Editing a minibinder against ADP-ribose pyrophosphatase

A tryptophan stands out in the binding site on this ADP-ribose pyrophosphatase. It sits on a helix that continues through a run of alanines and valines, with acidic residues around the edges.

Target sequence: MPRDAHDEACPILHDTAHRTGPWPRAAASAVLFRGESVLLVERGSDPDAGHWSLPGGTIEAGETAEEAARREAHEETGLYGHMEGLAGVYDVIDRDDNGNVVLHYVIACYFGSAVDGQPRPASDVRQAEFVALDKLQDLRLTNGTRCVIEKAWQLLAADVAQAVAKASERE

Starting 67-residue minibinder: SMSRRARLEILLGFLRRLLRQTSDPEIRRMLEEAIKDVEAMLRGTGDEEALIRLVNSPEMKEALQRR

In silico complex, binder last:
Amino acid sequence: MPRDAHDEACPILHDTAHRTGPWPRAAASAVLFRGESVLLVERGSDPDAGHWSLPGGTIEAGETAEEAARREAHEETGLYGHMEGLAGVYDVIDRDDNGNVVLHYVIACYFGSAVDGQPRPASDVRQAEFVALDKLQDLRLTNGTRCVIEKAWQLLAADVAQAVAKASERE
Amino acid sequence: SMSRRARLEILLGFLRRLLRQTSDPEIRRMLEEAIKDVEAMLRGTGDEEALIRLVNSPEMKEALQRR
């Protein structure tokens, strides 16, 4: 594969084909919580080696974005998630020195809770861990990852609180 | 969909973060009580009706609401 020494690392996705287009491409990621911890993966391959991100990857033909988020979480960590909803849609755009787009992912981020069990790193993932929300500053996170996690946390907490409130209204 | 245990763990985490963020003594006391209730439910000894009552109190609803 030709080396492109001028490109900045893609902070959210790791894919050896990311420079070959066509752009944009659709991807999905999963924000899966267990208590006040979130499931993260350490990328094992350059250019993002050593950075932590959400599990995620390219949407395959024939699957929904939610199915892709679930599949990628399992492929990279061995864990499935119970998805509760969409946290948001985010763009990752890289440009070369001339301003030309050399990468553009449109990423659908789903949030929910992880099933029980211990994560096992797989695929291009070097480590897979639940990281406490108050320890996120101890990691080199890919750009945008912290913001997505915080948005997803608020949405999940709101869903849980609403469910508890509705239980009190039923007999 | 999310299991009951997972919901309790999420709620516990959310309550703990709120406690670290608030200085109002009355709200802190309510959060500490709610945390104890959720911890007891996770151990199988908790009072679900007590937790539902606390979550539905006006002060707690306001603290839990998204804005």

All structures and outcomes here are computed predictions, untested by experiment. Each variant is built from and compared with the reference, the best design so far. Residues belong to the binder unless marked as the target's.

Problem: Which direction does predicted binding move with A6G and E9D?

Solution: Downward, so the starting design remains the reference. In helix 1, Ala6 grazes target Ser113, and Glu9 grazes target Arg34 and Gly35. The variant cannot be placed reliably. Both replacements favor helices less, which may unsettle this stretch.

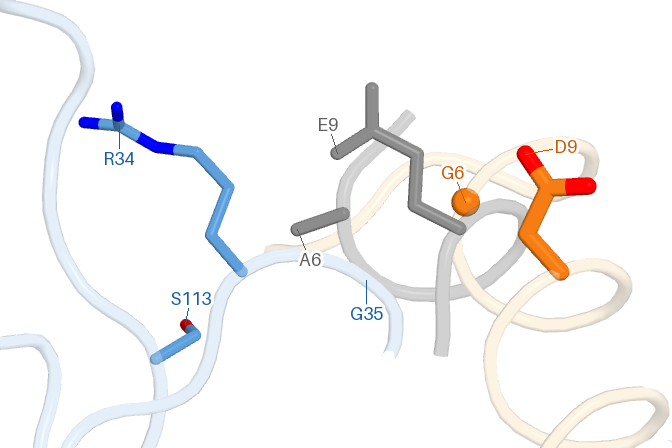
E9D and A6G near target Arg34, Gly35 and Ser113, with old side chains gray, new ones orange and target residues blue. Here and below, any dashes link polar atoms that lie close in one sampled model; only those that persist from model to model count as bonds in the text.

Problem: Assume R7D and N56S are introduced. Is binding predicted to drop?

Solution: Yes, sharply. Arg7 in helix 1 brushes target Val160 and Ala163, while Asn56 in helix 3 brushes target Ala165 and Ser168. No dependable pose emerges with the shorter side chains, and such light contacts do not explain so large a loss.

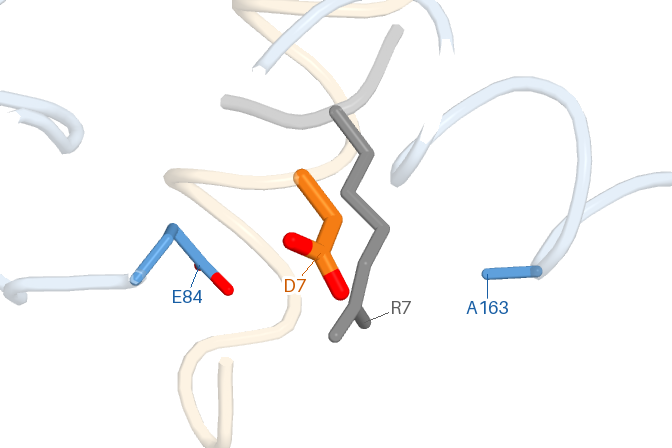
R7D beside target Glu84 and Ala163.

Problem: Would G13V, R16N, R20E and R66A strengthen the modelled grip on the target?

Solution: No, it weakens greatly, and the binder's placement becomes uncertain. Arg20 forms a salt bridge with target Glu36, which Arg16 also approaches, so glutamate could turn attraction into repulsion. Valine may also crowd target Trp153 where Gly13 fits. Arg66 has no steady partner to lose.

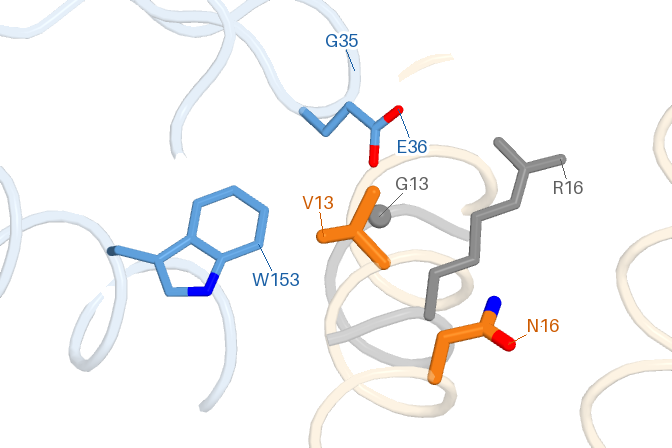
G13V and R16N with target Gly35, Glu36 and Trp153.

Problem: Which way does computed binding move with M2F, E9A, G13L and F14M?

Solution: Far downward, leaving no trustworthy pose. Met2 in the opening loop rests on target Glu84 and Ser113, and Phe14 on target Trp153 and Ala157, whereas Glu9 and Gly13 make only glancing contact. Removing an aromatic ring beside the tryptophan while adding bulk at position 13 may spoil the fit.

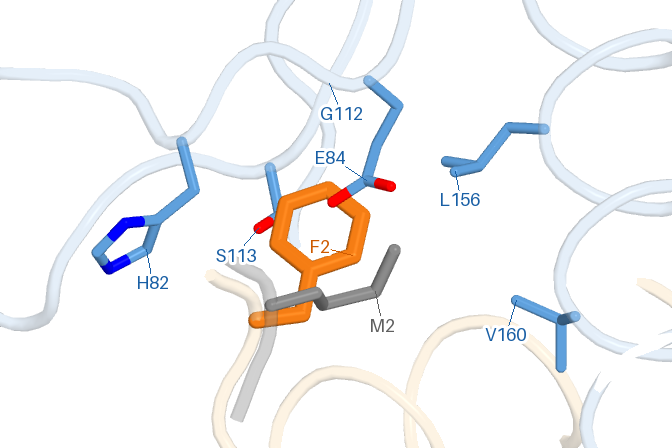
M2F, overlaid on the reference pose, with target His82, Glu84, Ser113 and Leu156.

Problem: Suppose R7Q, L11D, F14W and R20I are made. Is binding expected to fall?

Solution: Yes, steeply. The new contacts cannot be read with confidence, but the old ones suggest hazards. Aspartate brings charge to where Leu11 and Arg7 skim the nonpolar target Val160, tryptophan may overfill Phe14's place, and isoleucine cannot keep the salt bridge to target Glu36.

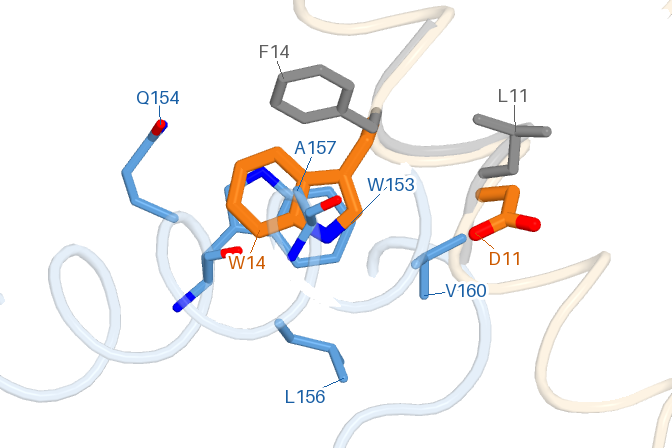
F14W and L11D, overlaid on the reference pose, with target Trp153, Ala157 and Val160.

Problem: Would M2Y, G13N and R20Q tighten the predicted hold?

Solution: No, it loosens greatly, and the variant finds no clear seat. Glutamine lacks Arg20's charge for target Glu36, asparagine adds a side chain near target Trp153, and tyrosine replaces flexible Met2 against target Glu84 and Ser113. Any of these could contribute.

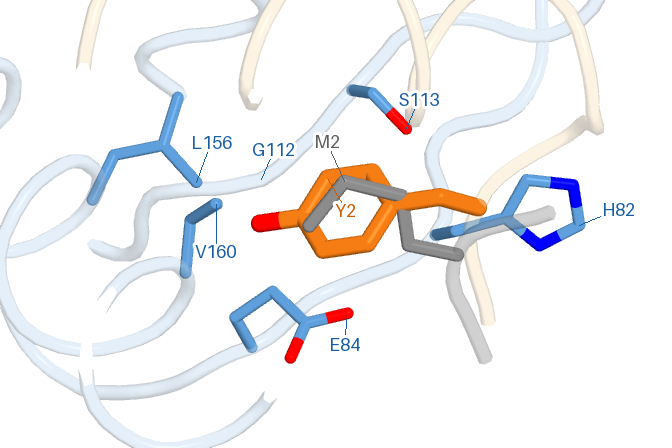
M2Y among target His82, Glu84, Ser113 and Leu156.

Problem: Which direction does modelled binding take with E9Q and N56R?

Solution: Downward. Glu9 lies lightly against target Arg34, so neutralizing it may remove a weak attraction. Asn56 only skims target Ala165 and Ser168. Without a reliable structure, the two effects cannot be separated.

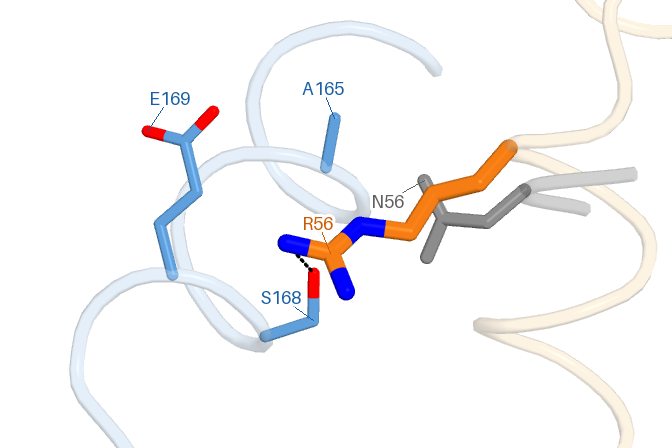
N56R facing target Ala165, Ser168 and Glu169.

Problem: Assume R7Q and L64F are introduced. Is binding predicted to drop?

Solution: No, it is predicted to rise, and this variant becomes the reference. Gln7 keeps arginine's light touch on target Val160 and Ala163. In helix 4, Leu64 hardly reaches target Ala161, but Phe64 packs against it and makes a backbone hydrogen bond to target Gln154. The ring plausibly covers the space above the small alanine, although neither edit is tested alone.

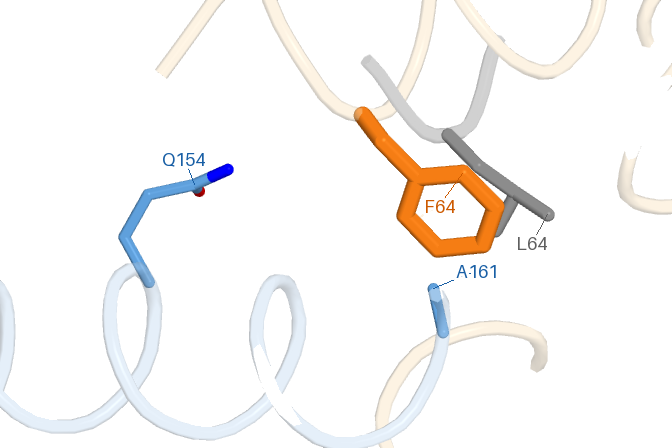
L64F with target Gln154 and Ala161.

Problem: Would L12F, R17W, N56R and R66G strengthen the computed grip?

Solution: Yes, and all four are carried forward. Arg17 touches target Leu133 and, in the reference, forms salt bridges with target Asp134 and Glu150. Trp17 instead lies against target Glu150 and Trp153, suggesting that a broad aromatic face can repay lost charge pairs. Asn56 leans on target Ala165, whereas Arg56 hydrogen bonds to that residue's backbone and to target Ser168.

Phe12 stays off the interface, and Gly66 just reaches target Gln154. Elsewhere, Gln7 and Leu11 settle onto target Val160 and Arg16 pairs with target Glu36, while contacts with target Phe33 and Ser113 and Arg20's bridge to target Asp134 lapse.

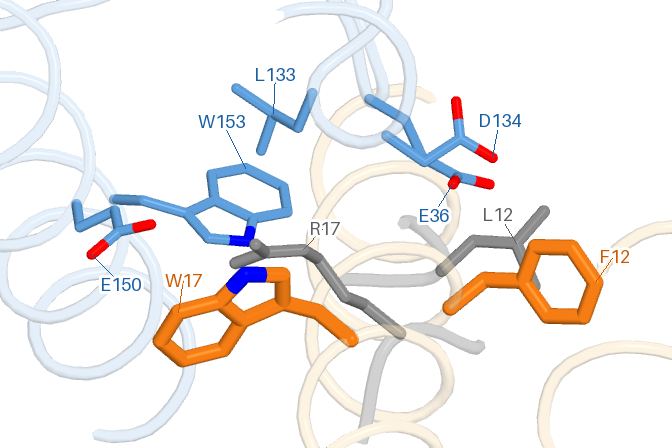
R17W and L12F with target Glu36, Leu133, Asp134, Glu150 and Trp153.

Problem: Where does predicted binding go with L15W, I52V and V55I?

Solution: Far upward, giving a new reference. In helix 3, Ile52 meets target Ser168, while the smaller Val52 meets target Ala165. Ile55 retains valine's contacts with target Ala161 and Val164 but leaves target Ala165. Arg56 trades its bond to target Ser168 for packing on target Glu169, and Leu51 eases off target Val164. The branched side chains may now mesh better with the target helix. Position 15 has no steady target contact before or after, though an indirect effect is possible.

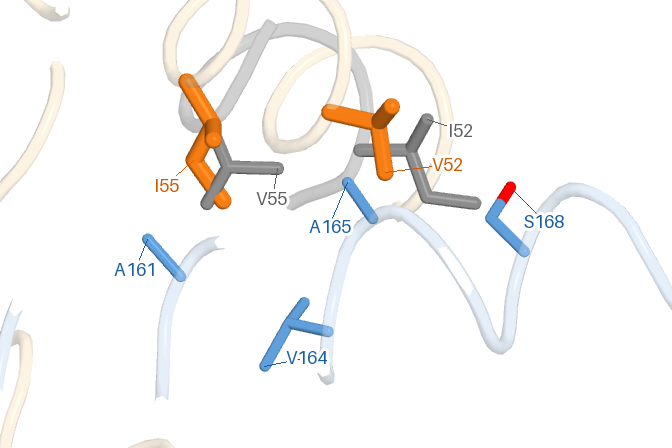
V55I and I52V along target Ala161, Val164, Ala165 and Ser168.

Problem: Suppose W15F, Q21R and M41L are made. Is binding expected to decline?

Solution: No, it is expected to stay about level, and the reference stands. Positions 15 and 41 remain away from the target. Arg21 brings a like charge near target Arg146, and Ile55 loses its packing on target Val164, without an evident net cost.

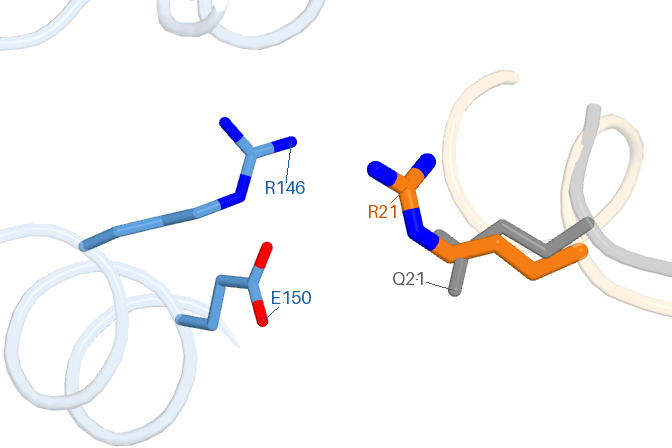
Q21R near target Arg146 and Glu150.

Problem: Would Q7G, E48D and E49D improve the modelled hold?

Solution: No, it becomes much weaker. Gln7 covers target Val160 and Val164, while glycine scarcely reaches the first and may loosen helix 1. Asp48 sits more firmly on target Ser168 and position 49 remains unengaged, but Arg56 loses its bond to target Ala165 and its packing on target Glu169.

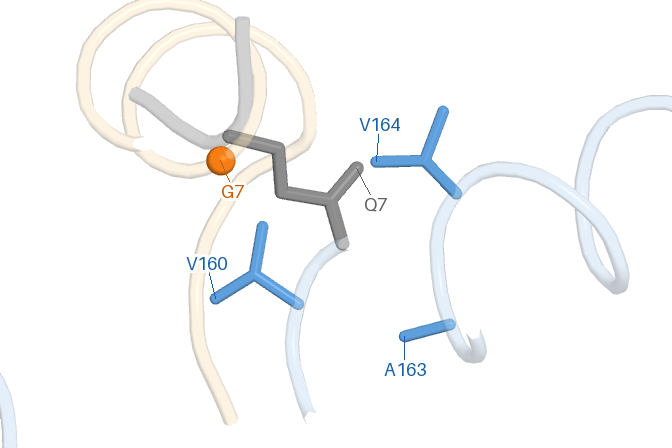
Q7G opposite target Val160, Ala163 and Val164.

Problem: Which direction does computed binding move with R16K, R20Y and F64H?

Solution: Hardly anywhere, so the edits are not kept. Lys16 preserves the salt bridge to target Glu36, while Tyr20 gives up arginine's contact with target Asp134. Phe64 spans target Ala157, Ala158 and Ala161, and histidine holds only the first. These losses appear tolerable in this combination.

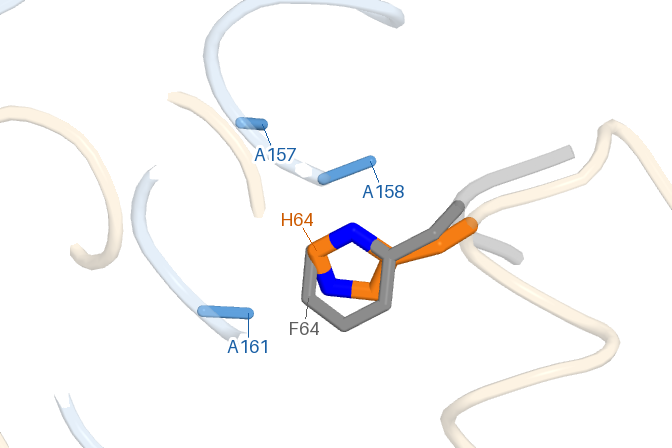
F64H over target Ala157, Ala158 and Ala161.

Problem: Assume R16K and L51W are introduced. Is binding predicted to drop?

Solution: Yes, by a wide margin. Lys16 again pairs with target Glu36, and Trp51, like leucine, only grazes target Val164, but Val52 comes away from target Ala165. Since the previous variant tolerates R16K, the bulky tryptophan is the likelier cause, perhaps by shifting helix 3.

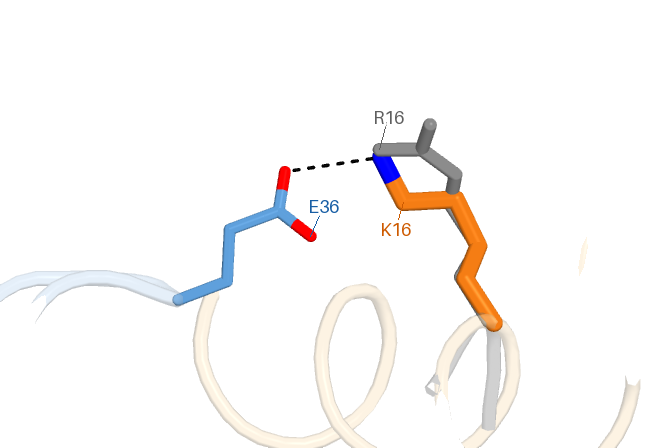
R16K beside target Glu36.

Problem: Would M2W, V52F and G66H strengthen the predicted grip?

Solution: No, it weakens severely despite new contacts. Met2 rests on target Val160, whereas Trp2 hydrogen bonds to target Glu84 and meets target Ser113 and Leu156. Phe52 exchanges target Ala165 for target Val164 and Ser168, and His66 loses glycine's backbone bond to target Gln154. Ile10, Trp17 and Arg56 also shed packing, so the larger residues may push the interface out of register.

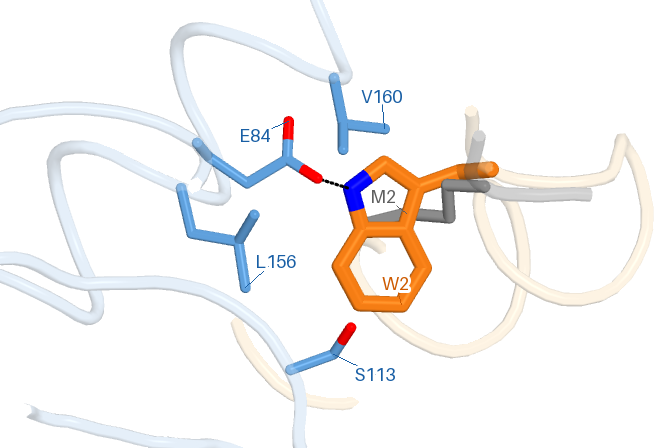
M2W with target Glu84, Ser113, Leu156 and Val160.

Problem: Which way does modelled binding move with R29A, E48I, R56N and R67E?

Solution: It stays roughly flat, and the reference is retained. Arg56's hydrogen bond to target Ala165 and salt bridge to target Glu169 give way to faint contacts, so they seem dispensable here. Ile48 merely skims target Val164 and Ser168, and positions 29 and 67 stay clear.

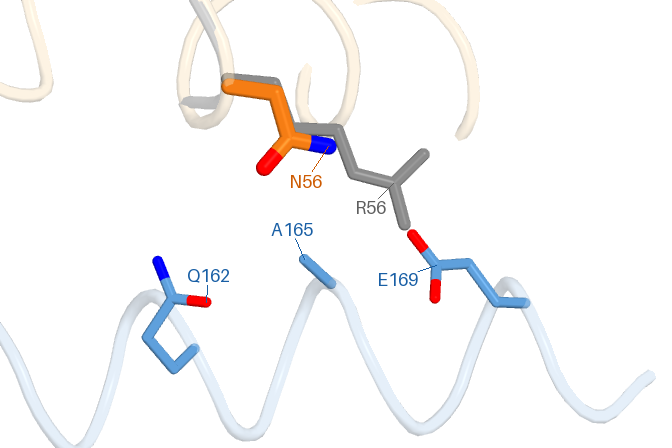
R56N near target Gln162, Ala165 and Glu169.

Problem: Suppose R4K, I10A, W17Q and R20K are made. Is binding expected to fall?

Solution: Yes, heavily, with no convincing pose left. Ile10 nestles among target Gly35, Trp153, Leu156 and Val160, and Trp17 covers target Leu133, Glu150, Trp153 and Gln154. Stripping that nonpolar surface probably matters more than the charge-preserving swaps near target Ala167 and Asp134.

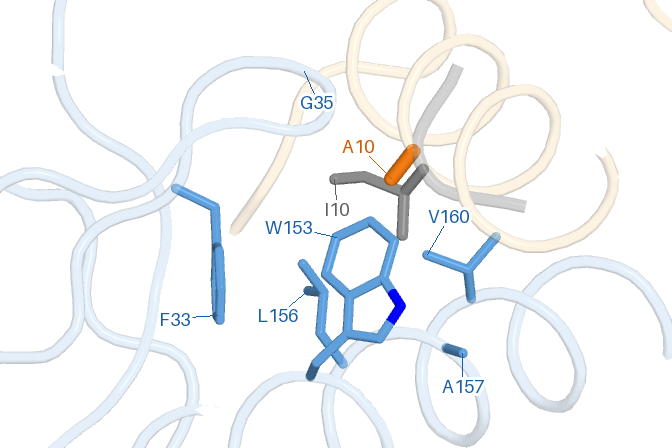
I10A amid target Phe33, Gly35, Trp153, Leu156 and Val160.

Problem: Would Q7F, R16V and L51A firm up the computed hold?

Solution: No, it weakens greatly, and the binder's position is unresolved. Valine cannot replace Arg16's salt bridge to target Glu36, phenylalanine may not fit Gln7's place on target Val160 and Val164, and trimming Leu51, which hardly meets the target, could loosen the binder's own packing.

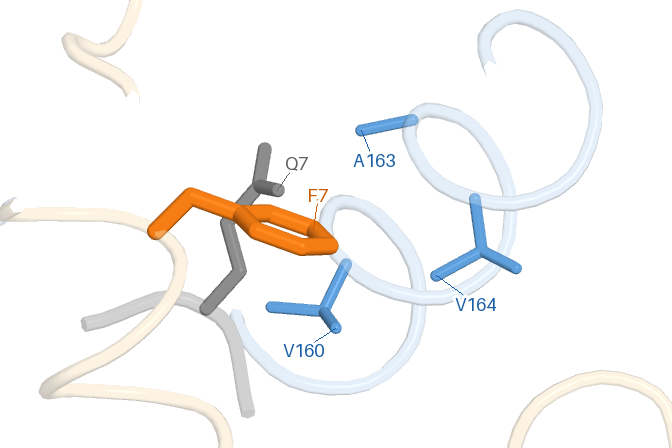
Q7F against target Val160, Ala163 and Val164.

The best design overall carries R7Q, L12F, L15W, R17W, I52V, V55I, N56R, L64F and R66G. It is predicted to bind far better than the start, with a confidently modelled interface.

Final sequence: SMSRRAQLEILFGFWRWLLRQTSDPEIRRMLEEAIKDVEAMLRGTGDEEALVRLIRSPEMKEAFQGR

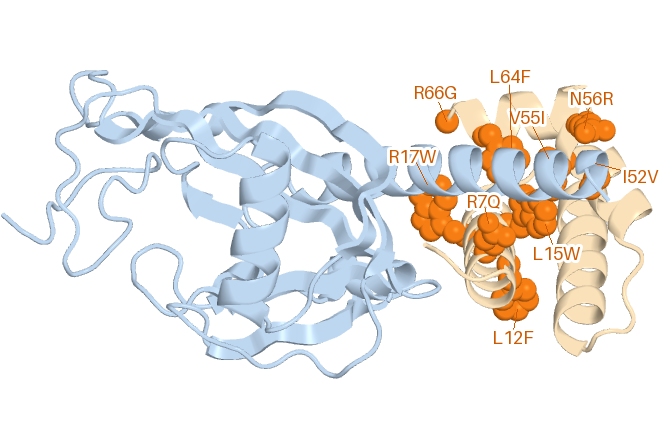
The final complex, with the target pale blue, the binder pale orange and side chains that differ from the start as orange spheres.

The predictions favor nonpolar cover along the target helix from Trp153 to Ala165. Helix 1 supplies aliphatic Ile10 and Leu11, aromatic Phe14 and Trp17, and a medium-length Gln7. Branched Val52 and Ile55 follow the target's alanines and valines, joined by a ring at position 64, where histidine also seems acceptable. At the edges, the favored design has a positive residue at 16 for target Glu36 and Gly66 bonding to target Gln154, while Arg20 and Arg56 appear replaceable once the rest is in place.

Because the edits come in groups, the warnings are inferences. The predictions argue against shrinking positions 10 and 17, placing glycine or acidic residues on the contact face of helix 1, enlarging Gly13, and putting bulky rings at positions 2, 7, 51 or 52.